A phenylalanine sits midway along one helix of an archaeal plasmid stabilization protein, with a short strand nearby and glutamines, arginines and lysines around it. This patch is the target for a 75-residue helical minibinder.

The target sequence is: MSYSVLVSTTFQRKFQQLKKSFQNKIRKSLKELKNDPYTSKPNCDVKSLIDTHPKKYRLRVGNYRIIYIIENKNVKIIDLIKREVGYVRLE

The starting binder is: MLTLKEIIKKIRKYFAGNDFIENQLRESPELAKRALKLFMKALKENPGMDAMDKFTALLEIMDEVKAEIEKEENQ

Predicted complex (target, then binder):
């Protein structure tokens, strides 16, 4: 049983600017996320984000963080953030 | 025979109004035509694709077609 991954316009814009090799790394991690978006695995490093409403999660891929929420059987990707700046700023 | 506008309209639902993609298609009717053909084939051959799969497939197809066109123009 797998989840469907939906992507925001913000994510799409940032994703397409990445190097192809890194795009492929993200796609591999998202494939594992579709099987279980709650549980961290060696090739799918996930954590829930504290004090978020609705509850948000992040998937770490190298220096990037993918922010998502889970609704029913959908993993809704909200944003793609580089560690240096965007991850620390909440909202 | 599809116009460039019709080709872009058919593909648009898979890139959510992404101006970068749309501008590339508008600037290269050959890219738009070849990408649509290959993308529709990919959809038919892979009926289980979710939105992310469709989006990345479109990006990959566009990259491949651009490379092919560039190769042809350098011959």
């Amino acid at each position: 049983m797998s989840y469907s991954v939906l992507v925001s316009t913000t994510f799409q814009r940032k994703f397409q600017q990445l190097k192809k090799s890194f795009q492929n790394k993200i796609r591999k991690s998202l494939k594992e996320l579709k099987n279980d978006p709650y549980t961290s695995k060696p090739n799918c490093d996930v954590k829930s984000l504290i004090d978020t409403h609705p509850k948000k999660y992040r998937l770490r891929v190298g220096n990037y963080r993918i922010i998502y929420i889970i609704e029913n059987k959908n993993v809704k990707i909200i944003d793609l953030i580089k560690r240096e700046v965007g991850y620390v700023r909440l909202e | 025979m599809l116009t460039l506008k019709e080709i872009i309209k058919k593909i648009r639902k898979y890139f959510a109004g992404n101006d970068f993609i749309e501008n590339q298609l508008r600037e290269s009717p050959e890219l738009a035509k070849r990408a649509l053909k290959l993308f529709m084939k990919a959809l038919k051959e892979n009926p289980g694709m979710d939105a992310m799969d469709k989006f990345t497939a479109l990006l990959e197809i566009m990259d491949e077609v651009k490379a092919e066109i560039e190769k042809e123009e350098n011959q």

All structures and outcomes here come from computed predictions, with no affinity measured. The starting binder has no reliably modelled position on the target.

The first variant, Phe55→Tyr in the binder's fourth helix, scores below the start and is dropped. The swap adds a hydroxyl to the ring, but neither design docks convincingly, so contacts cannot explain the difference.

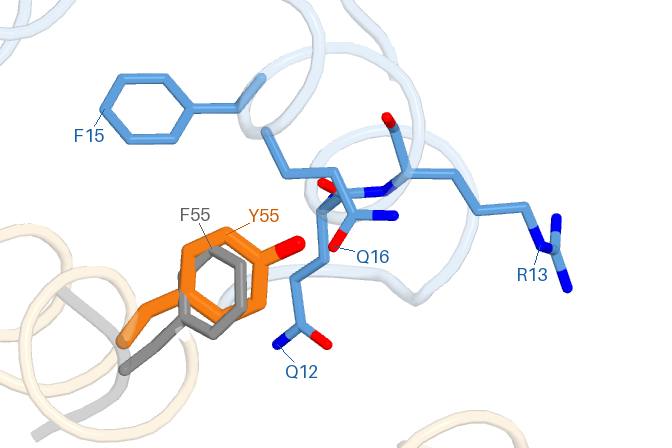
Phe55→Tyr, with the old side chain in gray, the new one in orange, and target Gln12, Arg13, Phe15 and Gln16 in blue. Dashes in these pictures mark polar contacts in a single prediction; the text follows the consensus of the predictions, so the two can differ.

Next door, Thr56→Phe greatly improves predicted binding and becomes the best design so far. The binder now takes a definite position, with its new ring against target Phe15, Arg27 and Leu30. A large nonpolar side chain probably fills a space that small, polar threonine cannot.

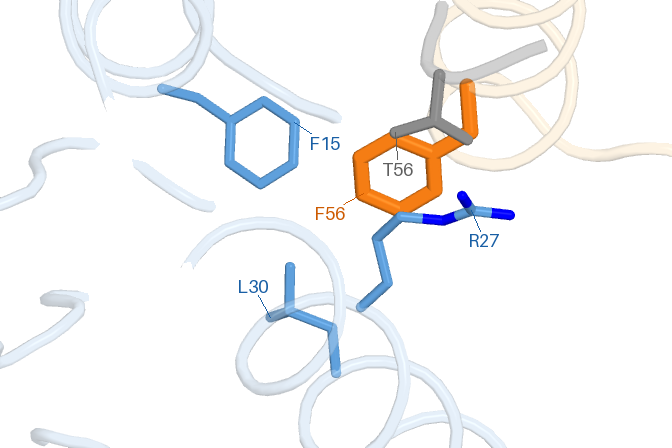
Thr56→Phe beside target Phe15, Arg27 and Leu30.

Leu58→Phe, on the same helix, is favored by the calculation and is kept. Neither side chain has a lasting contact with the target. Elsewhere, the backbone of binder Gly17 gains a hydrogen bond to target Arg13, while binder Ile21 leaves target Gln16. The benefit may be indirect, arising from the binder's internal packing.

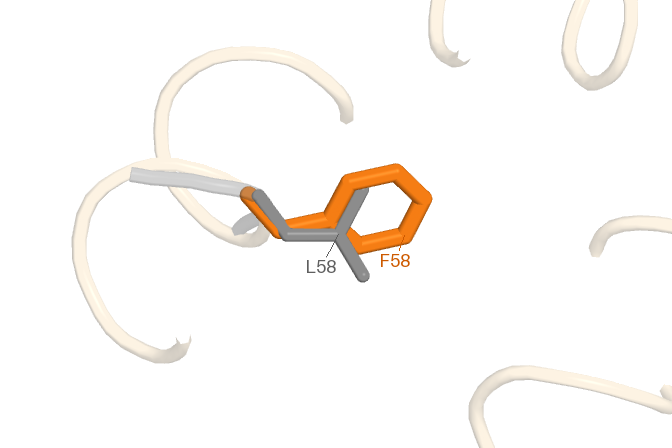
Leu58→Phe, with no target residue near enough to draw.

With Asp53→Ser, also in the fourth helix, the design is expected to be a weaker binder, so aspartate stays. Asp53 forms a salt bridge with target Lys34, which the shorter, neutral serine only grazes. Losing that charge pair is the likely cost, and the bond from binder Gly17 to target Arg13 goes too.

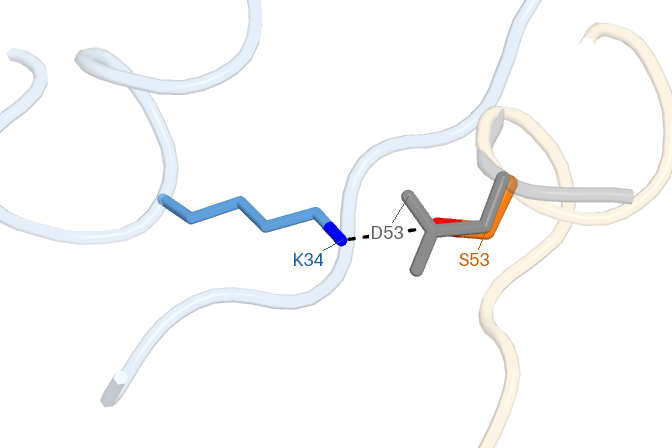
Asp53→Ser near target Lys34.

Asp50→Thr, in the loop before that helix, scores far below the best design so far. Aspartate rests against target Ser4 and Val5, hydrogen-bonds to the Val5 backbone and pairs with Lys34. Threonine is branched and uncharged, apparently a poor substitute, and the binder's placement becomes uncertain.

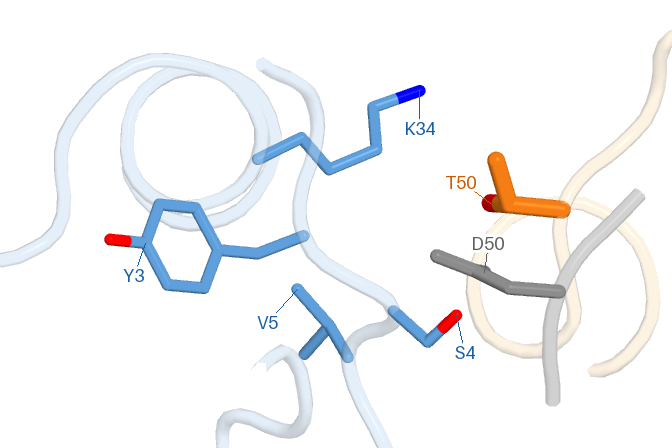
Asp50→Thr among target Tyr3, Ser4, Val5 and Lys34.

A variant combining Phe20→Ile in the second helix with Phe56→Tyr is superior by the score, and both swaps carry forward. Ile20 touches target Arg13 as well as Gln16, where phenylalanine reached only Gln16. Tyr56 holds on to target Phe15 and Arg27 but gives up Leu30. Around them, binder Ile21 returns to target Gln16, binder Met52 trades target Lys31 for Phe11 and Phe15, and binder Phe55 loses target Val7. This comparison alone cannot divide the credit.

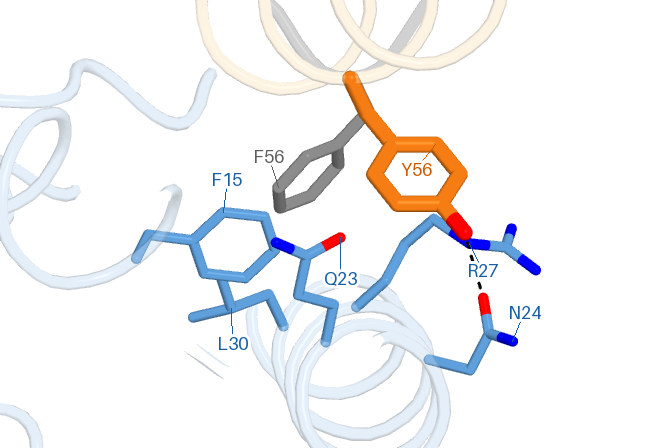
Phe56→Tyr with target Phe15, Gln23, Asn24, Arg27 and Leu30.

Pairing Phe15→Tyr in a binder loop with Met52→Leu in the fourth helix sharply reduces predicted binding, and neither is kept. Tyr15 sits closer against target Gln12, as does binder Asn18. Leu52, however, retains only Val5 and Leu30 of methionine's target partners, losing Val7, Phe11 and Phe15. Target Val5 also loses its packing with binder Asp50 and its backbone bond to Ala51, and binder Gly17 releases target Arg13. Leucine's shorter reach is a plausible cause, though the swaps are not tested separately.

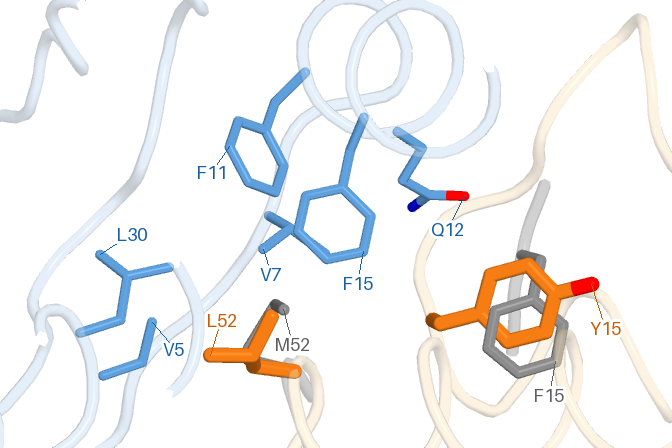
Met52→Leu and Phe15→Tyr with target Val5, Val7, Phe11, Gln12, Phe15 and Leu30.

The calculation strongly disfavors the loop swap Gly17→Asp. Both residues make the same backbone hydrogen bond to target Arg13, so the contacts offer no explanation. The loop may need a backbone shape that glycine adopts more easily.

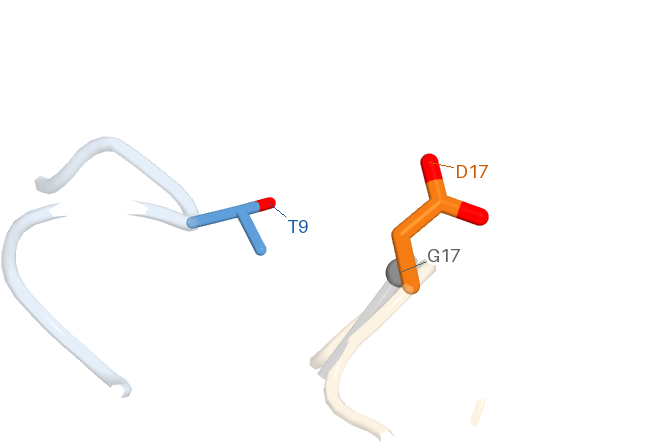
Gly17→Asp near target Thr9.

Tyr56→Glu together with Leu59→Tyr, both in the fourth helix, is far inferior by the score. The original residues both lie against target Phe15, with Tyr56 also meeting target Arg27 and Leu59 meeting target Gln16. After the swaps, no dependable docking remains. A charge beside the target's ring could be responsible, as could extra bulk at position 59.

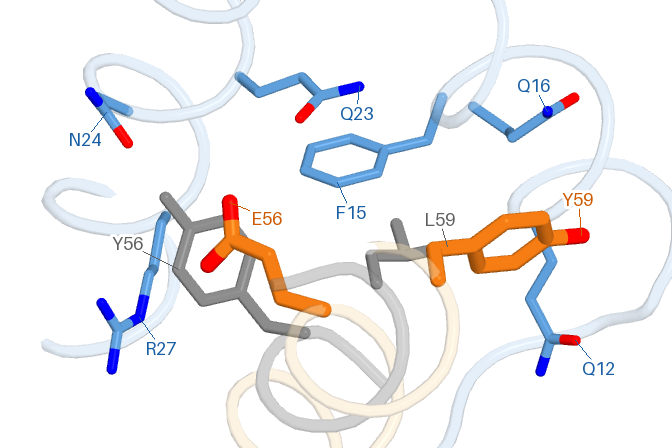
Tyr56→Glu and Leu59→Tyr with target residues including Phe15, Gln16 and Arg27.

Back in the loop, Asn18→Tyr is expected to give a much weaker binder. Asparagine's small amide hydrogen-bonds to target Gln12 and Gln16, whereas the tyrosine variant cannot be placed with confidence. A bulky ring probably cannot reproduce that close polar fit.

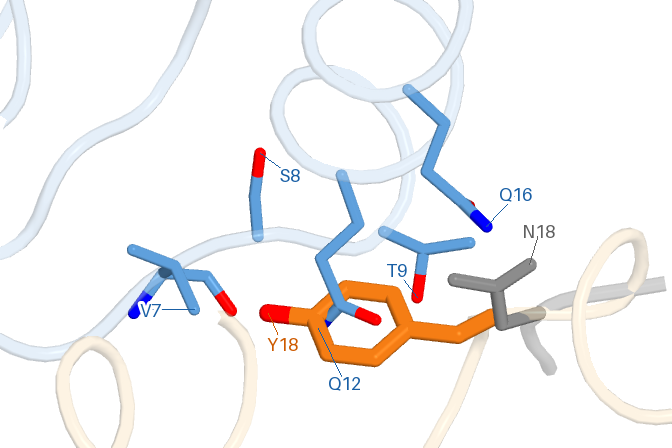
Asn18→Tyr, laid onto the earlier design's pose, with target Val7, Ser8, Thr9, Gln12 and Gln16.

Predicted binding falls steeply with Met52→Gly. The backbone hydrogen bond to target Val5 survives, but methionine's packing against Val5, Val7, Phe11, Phe15 and Leu30 disappears. Binder Phe55 regains target Val7, seemingly too little to make up for an emptied hydrophobic pocket.

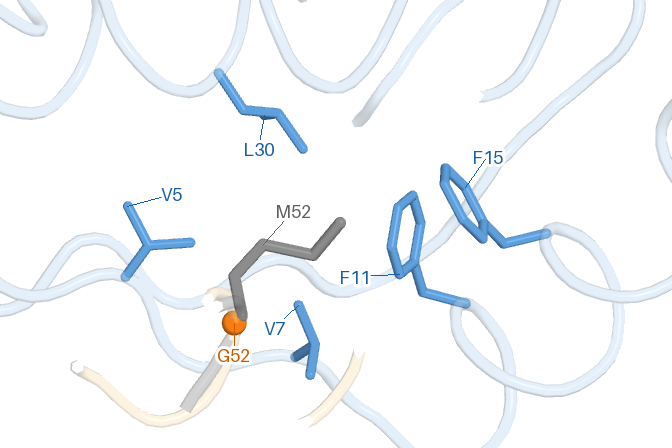
Met52→Gly among target Val5, Val7, Phe11, Phe15 and Leu30.

Phe55→Ser scores far below the best design so far. The ring spans target Gln12, Phe15 and Gln16, and with serine the model finds no trustworthy arrangement. This stretch of target helix appears to need broader cover than a small polar group provides.

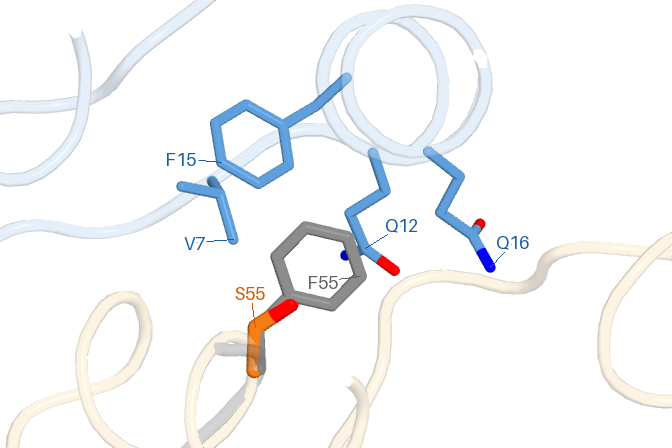
Phe55→Ser, laid onto the earlier design's pose, with target Val7, Gln12, Phe15 and Gln16.

Tyr56→Gln is heavily disfavored by the calculation. Where tyrosine lies against target Phe15 and Arg27, glutamine hydrogen-bonds to Gln12 and leans on Gln16. The change of partners suggests that the binder shifts without a ring here, and that one new hydrogen bond is poor compensation.

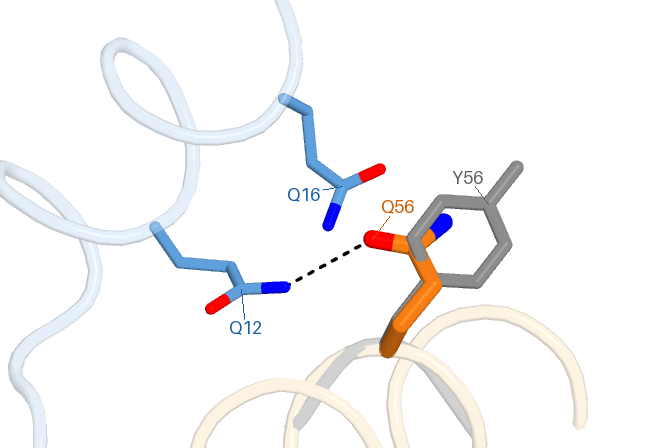
Tyr56→Gln, with the old binder laid onto the new pose, beside target Gln12 and Gln16.

For Asp50→Trp, predicted binding is greatly reduced. Aspartate's links to target Ser4, Val5 and Lys34 give way to a poorly defined complex. Since small threonine and large tryptophan both fare badly, the missing carboxylate is a likelier explanation than size alone.

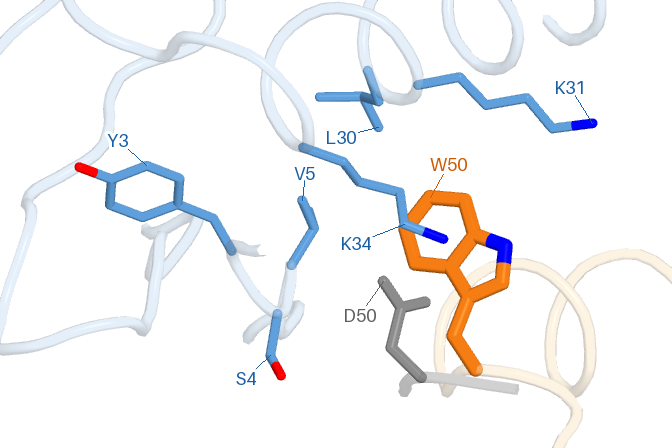
Asp50→Trp with target Tyr3, Ser4, Val5, Leu30, Lys31 and Lys34.

The Asp53→Gln variant is inferior by a wide scoring margin. Glutamine can form hydrogen bonds but cannot replace the salt bridge to target Lys34, and the binder no longer has a clear position. As with serine, the result points to a need for negative charge.

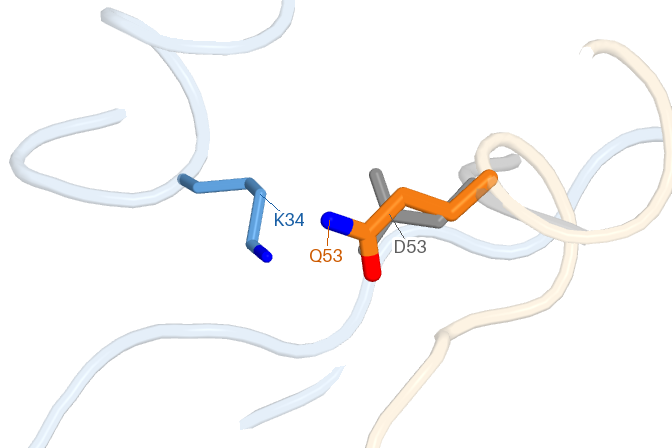
Asp53→Gln near target Lys34.

Ala16→Val leaves predicted binding essentially unchanged, and alanine stays. This loop residue hydrogen-bonds to target Thr9 through its backbone in both versions, which may explain why the larger side chain matters little.

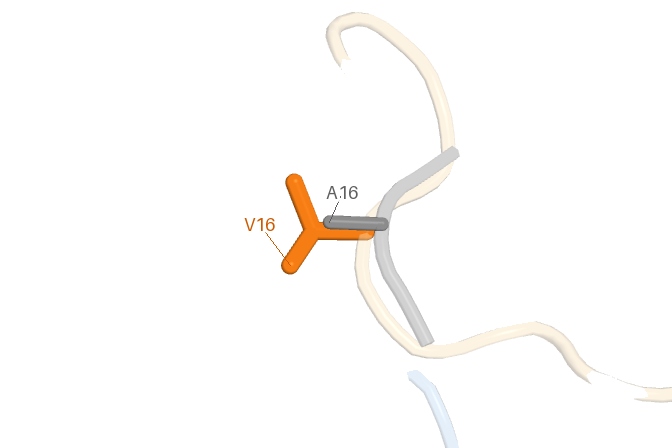
Ala16→Val, with no target residue within drawing range.

Tyr56→Phe scores above the best design so far and is kept. Without the hydroxyl, the ring reaches target Leu30 again, alongside Phe15 and Arg27, which suggests this partly nonpolar spot suits phenylalanine better. Binder Glu60 gains a salt bridge to target Arg27, binder Phe55 recovers target Val7, and binder Met52 exchanges target Phe11 for Lys31. Binder Gly17 and Ile21 lose their contacts with target Arg13 and Gln16, respectively.

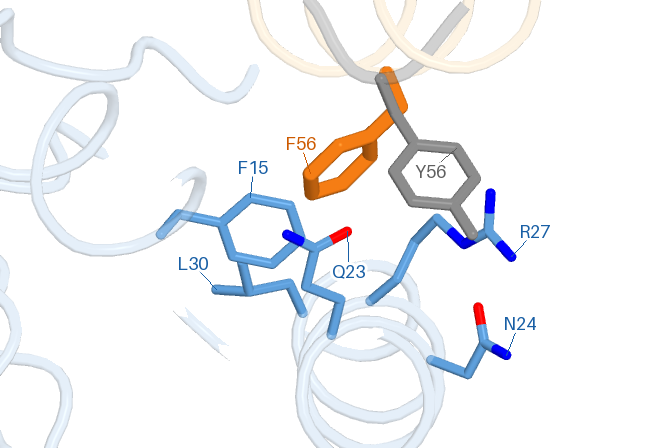
Tyr56→Phe with target Phe15, Gln23, Asn24, Arg27 and Leu30.

That variant is the best overall, scoring far above the start with a confidently predicted interface. It carries Phe20→Ile, Thr56→Phe and Leu58→Phe. Only Ile20 separates it from the lower-ranked Leu58→Phe variant, so the isoleucine earns credit of its own.

Its sequence is: MLTLKEIIKKIRKYFAGNDIIENQLRESPELAKRALKLFMKALKENPGMDAMDKFFAFLEIMDEVKAEIEKEENQ

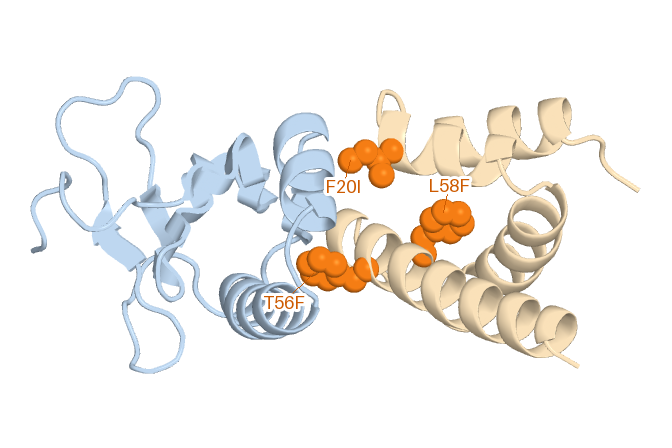
The whole final complex, with the target in pale blue, the binder in pale orange and side chains that differ from the start as orange spheres.

Against this target, the predictions favor a binder whose fourth helix presents a broad nonpolar face. Phe55, Phe56 and Leu59 surround target Phe15, with phenylalanine preferred to tyrosine at both 55 and 56. Long, flexible Met52 reaches target Val5, Val7 and Leu30, while the backbones of binder residues 51 and 52 hydrogen-bond to the target's strand at Val5.

Acidic residues border that face. Binder Asp50 and Asp53 both pair with target Lys34, and every replacement tried scores lower. Binder Glu60 and Asp63 pair with target Arg27 and Lys20, though neither is varied. Elsewhere in the binder, the predictions favor glycine at 17, a small amide at 18, isoleucine at 20 and, away from the interface, phenylalanine at 58. They argue against neutralizing Asp50 or Asp53, shortening Met52, enlarging Gly17 or Asn18, and replacing the rings at 55 and 56 with polar side chains.